# Substitutions in a nanobody against ribosomal protein bS6

The target is small ribosomal subunit protein bS6 from Dehalococcoides mccartyi.

Target sequence: MAASELLKSRVENLRDYELVVILTTDTPKEKVEAILEGISKTIAEKEGSFTEVNHWGKRKLAYLIGRYVEGYYVFIKMKAKPSSIRKISTDLRISEQVIRHMAINMDEE

Starting nanobody, numbered sequentially: QLQLVESGGGLVQAGGSMRLSCAASRNAHLLLMGWHRQAPGKQRELVAKILTFYIKYADSVKGRFTISRDNTKNTVYLQMNSLKVEDTAVYYCAALDFFEERYYWGQGTQVTVSS

Modelled complex:
């Protein structure tokens, strides 16, 4: 095993994150679950896990986005490595069902 | 345009208590709210922040300060107990509008702790 691979695994620590995901209201329940499972698997590859998930459900958006006046809000408490958060952000940015997302590192401002 | 309005500052004796309030000017999706402070000659520092699942305090205030929020009023509070002279600062309310991904700051309220 190359020394650089060992150093990479020792440099990154799990951090506390809150992830907010707003989905389109016409997203089927099965697809919502698949998106959440995808996030969970991504963080689990590097020892991350969900600690709490809160489905706020449909709520009015702050302003119109496309034709949507409401979004489906999910809040996720998790432990994850920063590299996993970067991958999640990439995946969510290209998802057609995701209106907005934001990960907030609770160890930083 | 979102505005944050602080209230509750003033003069207090060491060992005393004070409660700060900060109200948002409109009903918004403010996910992260918090308090920062800036003492004379120092950099602005985080005091406390609150999200859906998390509350975080600066080490210097743990056990003495309590942050809370009232989502029906879009208001965040800072209960400050066992105040010390080093808590003297201008206290700023801050909020992250999740939707715009923008921080908003209040104009600040002076807290002065006399010995």
């Amino acid at each position: 095993m190359a020394a650089s691979e060992l150093l990479k695994s020792r440099v990154e620590n799990l951090r506390d994150y809150e992830l907010v995901v707003i989905l389109t209201t016409d997203t089927p329940k099965e697809k919502v679950e698949a998106i959440l499972e995808g996030i969970s698997k991504t963080i689990a590859e590097k020892e991350g896990s969900f600690t709490e998930v809160n489905h706020w459900g449909k709520r009015k958006l702050a302003y119109l986005i496309g034709r949507y006046v409401e979004g489906y809000y999910v809040f996720i408490k998790m432990k994850a490595k920063p590299s996993s958060i970067r991958k999640i952000s990439t995946d969510l940015r290209i998802s057609e069902q995701v209106i907005r997302h934001m990960a907030i590192n609770m160890d930083e401002e | 345009q979102l505005q944050l309005v602080e209230s509750g500052g003033g003069l207090v004796q060491a060992g005393g208590s004070m409660r700060l309030s900060c109200a948002a000017s409109r009903n918004a999706h403010l996910l992260l709210m918090g308090w920062h402070r800036q003492a004379p000659g120092k950099q602005r520092e985080l005091v406390a922040k609150i999200l859906t699942f998390y509350i975080k305090y600066a080490d210097s205030v743990k056990g003495r300060f309590t942050i809370s929020r009232d989502n029906t009023k879009n208001t965040v509070y800072l209960q400050m107990n066992s105040l010390k002279v080093e808590d003297t600062a201008v206290y700023y309310c801050a909020a992250l509008d999740f939707f715009e991904e923008r921080y908003y700051w209040g104009q600040g309220t002076q807290v002065t702790v006399s010995s």

All structures and binding effects here come from computed models of the complex, not from measurements.

## Phe99Trp

What does a larger aromatic ring do at nanobody position 99, in CDR3?

Prediction: Predicted affinity is about the same. Either ring lies against target Ile22, Leu61, Ala62, Tyr63, Ile65 and Arg100, while a backbone hydrogen bond moves from Tyr63 to Arg100. Phenylalanine seems sufficient for this largely hydrophobic patch, and it stays.

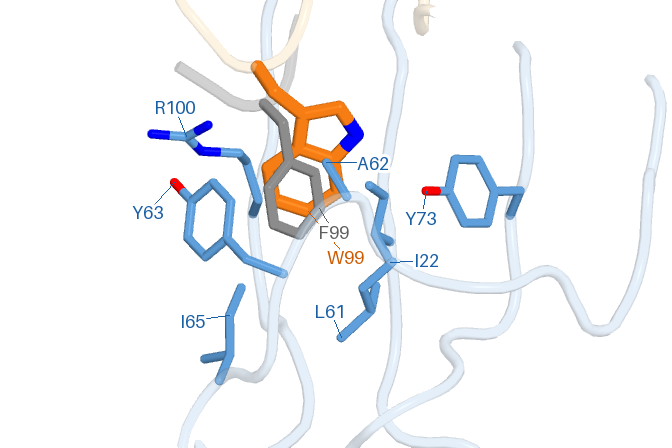
Phe99Trp near target Ile22, Tyr63 and Arg100, with the old side chain gray, the new one orange and target residues blue. Throughout, dashed lines are the polar contacts of just the one model drawn; the text goes by what most predictions agree on, which may be fewer bonds.

## Leu31Tyr, Phe53Tyr and Lys56Arg

How does the starting design respond to one CDR1 and two CDR2 substitutions?

Prediction: This variant has lower predicted affinity and is set aside. Originally, Leu31 touches target Phe75, Phe53 rests on the strands around it, and Lys56 meets target Met106. The variant cannot be placed reliably, so contacts cannot identify the cause.

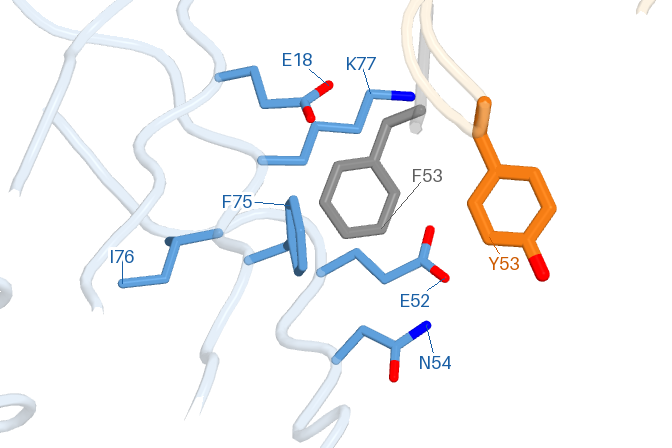
Phe53Tyr, laid onto the earlier design's pose, near target Glu18 and Phe75.

## His29Phe

What follows when histidine in CDR1 becomes phenylalanine?

Prediction: Predicted affinity is higher, making this the best design so far. His29 hydrogen-bonds to the backbone of target Lys60 and touches Ala62 and Tyr73. Phe29 instead settles among target Trp56, Tyr73 and Phe75. Joining this aromatic cluster probably outweighs the lost bond.

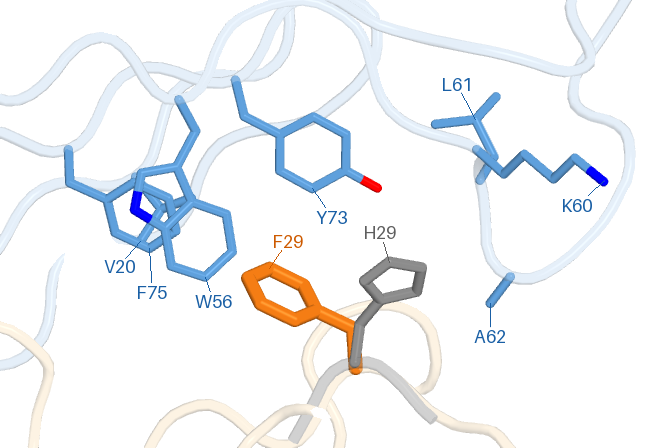
His29Phe beside target Trp56, Tyr73 and Phe75.

## Phe53Tyr

With Phe29 in place, what does adding a hydroxyl to this CDR2 ring do?

Prediction: Predicted affinity is far lower, so Phe53 stays. Its backbone hydrogen-bonds to target Glu18, and it packs against Glu18, Glu52, Asn54, Phe75, Ile76 and Lys77. The site may lack room for the hydroxyl, though the variant's pose is too uncertain to tell.

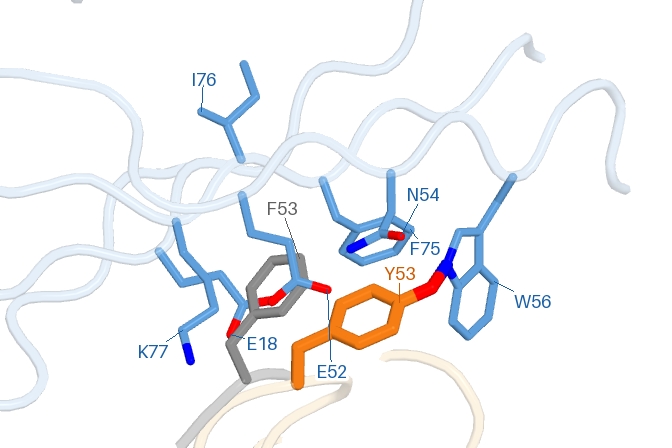
Phe53Tyr near target Glu52, Asn54 and Lys77.

## Phe53Glu

How does a negative charge fare at the same position?

Prediction: The variant is dropped, with much lower predicted affinity. No dependable binding arrangement emerges. Glutamate would plausibly sacrifice nonpolar packing against target Phe75 and Ile76 while bringing like charge toward Glu18 and Glu52.

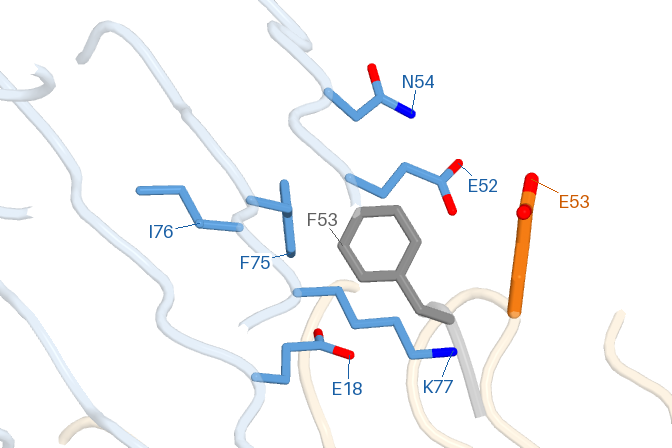
Phe53Glu, superimposed on the earlier design's pose, near target Glu18 and Glu52.

## Leu31Ala

What happens when this CDR1 side chain shrinks to a methyl group?

Prediction: Higher predicted affinity makes this the best design so far. In the Phe29 background, Leu31 contacts target Val20 and Ile104, whereas Ala31 only grazes Met102 and Ile104. Nanobody Phe29 now reaches target Val20, suggesting that the smaller neighbor lets its ring settle closer.

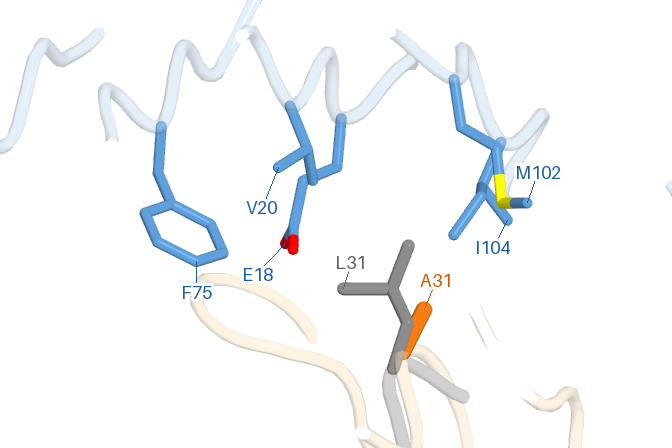
Leu31Ala facing target Val20, Met102 and Ile104.

## Leu51Val

Does a shorter branched side chain matter here in CDR2?

Prediction: Predicted affinity is far higher, and Val51 is carried forward. Both residues contact target Glu18, Ile104 and Met106. Elsewhere, nanobody Leu46 gains target Glu109, and nanobody Leu96 loses target Ile104. Valine may fit more compactly against the strands, but the contacts do not explain so large an effect.

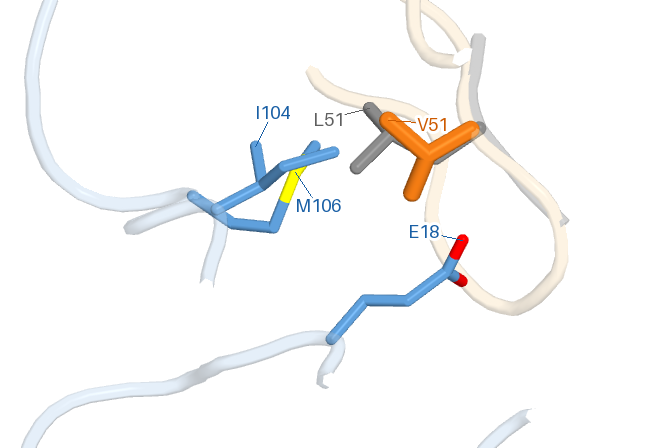
Leu51Val against target Glu18, Ile104 and Met106.

## Lys56Trp

What comes of exchanging this CDR2 lysine for a bulky aromatic residue?

Prediction: Predicted affinity is much lower, so lysine remains. Lys56 lies along target Met106, while tryptophan merely brushes Met106 and Glu109. A flexible, positive side chain probably suits the target's acidic tail better than a rigid ring.

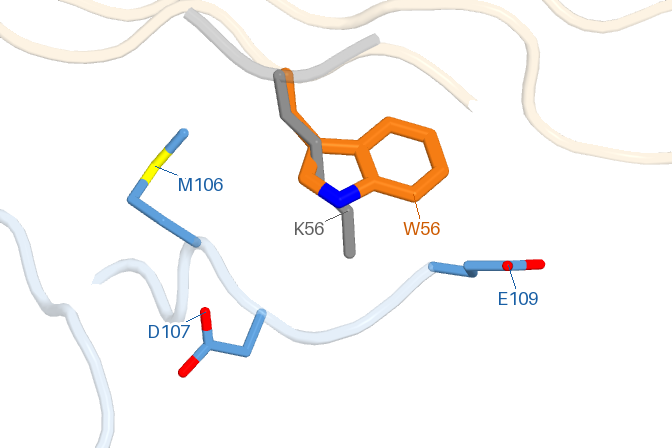
Lys56Trp near target Met106, Asp107 and Glu109.

## Lys56Asn

What about a short, neutral, polar residue there?

Prediction: Asparagine gives lower predicted affinity and is not kept. It trades packing against target Met106 for a hydrogen bond to that residue's backbone. Nanobody Arg26 and Asn27 gain contacts with the target loop around Tyr63, while nanobody Phe99 loses target Ile65. As with tryptophan, removing the positive charge may be the cost.

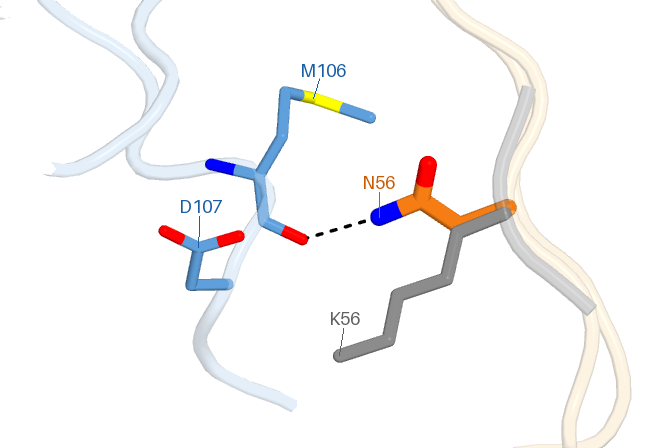
Lys56Asn beside target Met106 and Asp107.

## Leu32Met, Lys49Tyr and Phe53Tyr

How does a CDR1 methionine combine with two CDR2 tyrosines?

Prediction: The combination has far lower predicted affinity and is discarded. Beforehand, Leu32 skims target Ile104, and Lys49 touches target Met106 and hydrogen-bonds to the Glu108 backbone. The variant has no trustworthy pose. Phe53Tyr, harmful alone, could account for this, but the other substitutions are not tested separately.

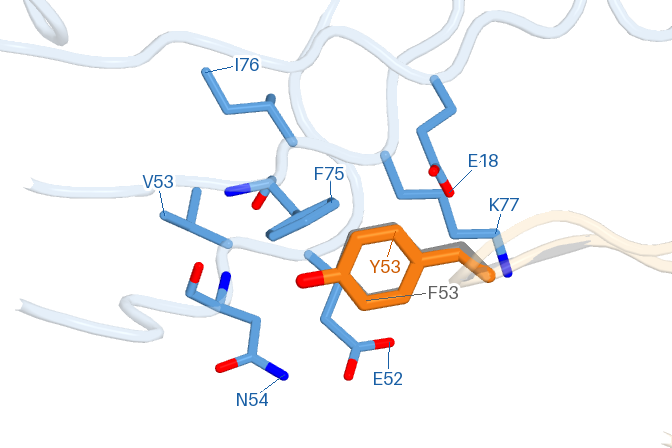
Phe53Tyr, overlaid on the earlier design's pose, near target Glu52 and Phe75.

## Phe53Leu

What if nanobody position 53 stays hydrophobic but loses its ring?

Prediction: Predicted affinity is higher, and Leu53 joins the best design so far. It keeps the backbone hydrogen bond to target Glu18 and packs against Glu52, Asn54, Phe75, Ile76 and Lys77. Nanobody Thr52 gains contact with target Trp56, and nanobody Tyr54 hydrogen-bonds to target Asp16. Given the tyrosine and glutamate results, the site appears to favor a compact nonpolar group.

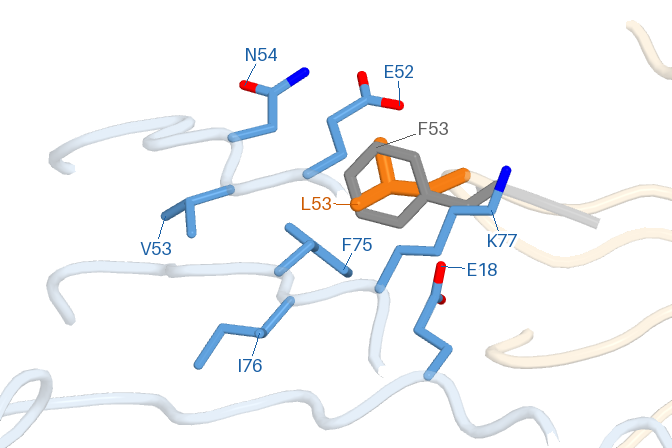
Phe53Leu among target Glu18, Phe75 and Lys77.

## Val51Ala, Tyr54Ala and Tyr103Trp

What results from trimming two CDR2 side chains while enlarging one in CDR3?

Prediction: Together they give higher predicted affinity, and all are kept. Ala51 retains target Glu18 but releases Ile104 and Met106, which nanobody Leu32 now contacts. Ala54 loses target Asp16, keeps Lys77 and Met106, and forms a backbone hydrogen bond to Glu18. Neither residue at position 103 touches the target steadily. A slimmer CDR2 may seat better, but no single substitution can be credited.

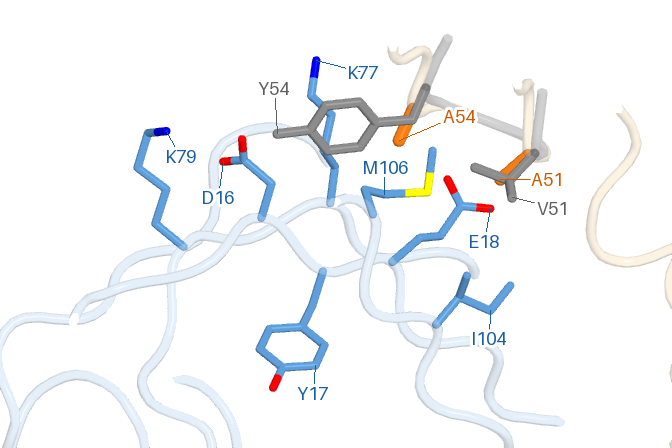
Tyr54Ala and Val51Ala near target Asp16, Glu18 and Met106.

## Thr52Gln

How does a longer polar side chain fare in the middle of CDR2?

Prediction: Predicted affinity is essentially unchanged, so Thr52 stays. Both residues contact target Trp56 and Phe75 and hydrogen-bond through their backbone to Glu18. The extra length appears to add nothing.

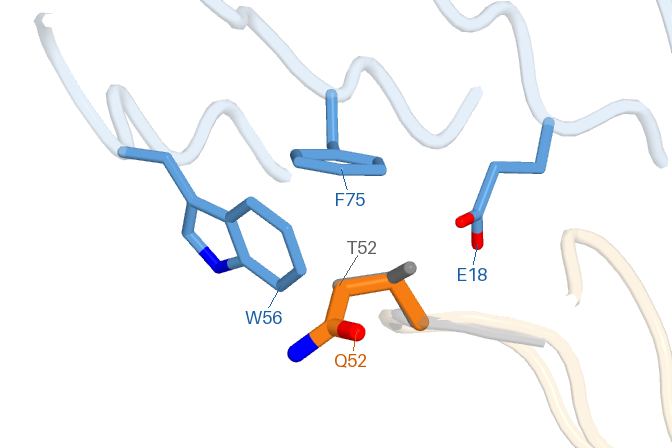
Thr52Gln beside target Glu18, Trp56 and Phe75.

## Ala31Pro, Ala54Arg and Arg102Glu

What is the effect of one substitution in each CDR?

Prediction: Predicted affinity is lower, and none is retained. Pro31 packs against target Ile104, which alanine only grazes. Arg54 forms a salt bridge with target Asp16, but loses the backbone bond to Glu18 and sits near Lys77 and Lys79. Nanobody position 102 makes no steady contact either way. Repulsion from the lysines may contribute, although the effects cannot be separated.

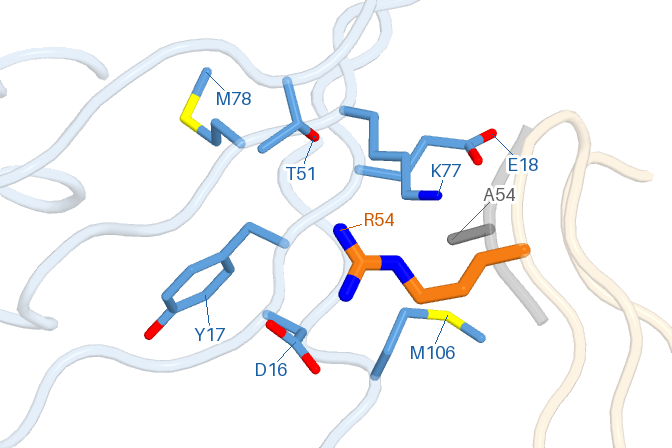
Ala54Arg near target Asp16, Glu18 and Lys77.

## Phe29Thr, Leu53His and Phe98Met

How do polar residues in CDR1 and CDR2 combine with a CDR3 methionine?

Prediction: With lower predicted affinity, this variant does not replace the best design so far. Thr29 leaves the target's aromatic cluster and scarcely reaches Ala62. His53 hydrogen-bonds to target Trp56 but loses packing against Glu18, Glu52 and Ile76. Met98 keeps the same partners as phenylalanine. Lost nonpolar packing is a plausible cause, though no substitution is isolated.

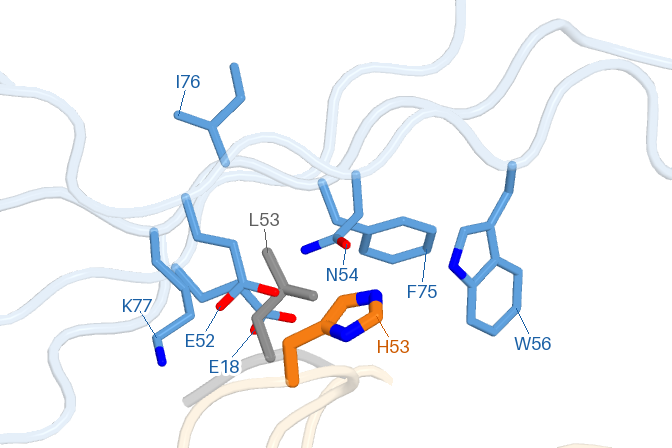
Leu53His near target Asn54, Trp56 and Phe75.

## Ala51Tyr

What does a large aromatic residue do at CDR2 position 51?

Prediction: Predicted affinity is lower, so alanine stays. Tyr51 trades target Glu18 for Ile104 and Met106. Nanobody Leu32 loses both of those contacts, and nanobody Lys49 loses its hydrogen bond to the Met106 backbone. Bulk here seems to displace useful neighbors, consistent with the Leu51Val result.

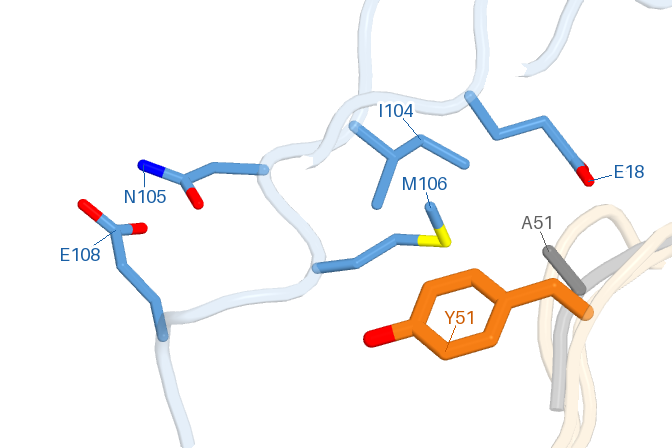
Ala51Tyr beside target Glu18, Ile104 and Met106.

## The resulting design

The best design overall carries His29Phe, Leu31Ala, Leu51Ala, Phe53Leu, Tyr54Ala and Tyr103Trp. Its predicted affinity is far higher than the starting design's, and its interface is modelled with confidence.

Final sequence: QLQLVESGGGLVQAGGSMRLSCAASRNAFLALMGWHRQAPGKQRELVAKIATLAIKYADSVKGRFTISRDNTKNTVYLQMNSLKVEDTAVYYCAALDFFEERWYWGQGTQVTVSS

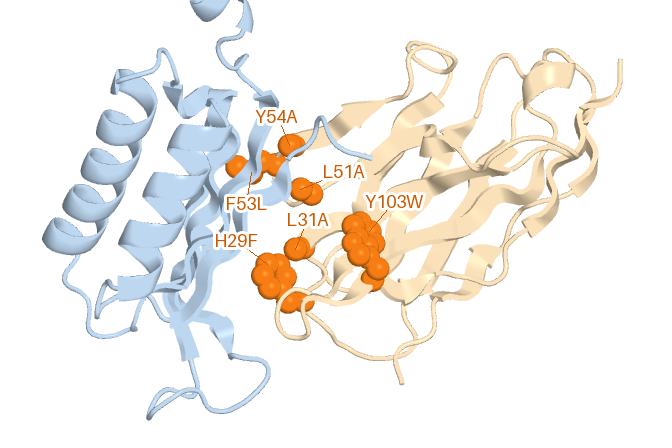
The whole complex, with the target pale blue, the nanobody pale orange and side chains that differ from the start as orange spheres.

## What this target wants from a binder

The predictions favor hydrophobic anchors on the target's strands and adjoining loop. Nanobody Phe29 meets target Val20, Trp56, Tyr73 and Phe75. Nanobody Phe98 covers target Val20, Ile22 and Arg100 through Met102, while Phe99 lies against the target loop around Tyr63.

In CDR2, they favor a compact nonpolar residue at 53 and a small one at 51, with the backbone of positions 52 to 54 hydrogen-bonding to target Glu18. Alanine suits position 31 and, in combination, 54. Lysines serve the target's tail: in the final model, nanobody Lys49 bonds to its backbone, and Lys56 forms salt bridges with target Asp107 and nearby Asp16.

The predictions argue against bulk at nanobody positions 31 and 51, tyrosine or glutamate at 53, and replacing Lys56 with tryptophan or asparagine.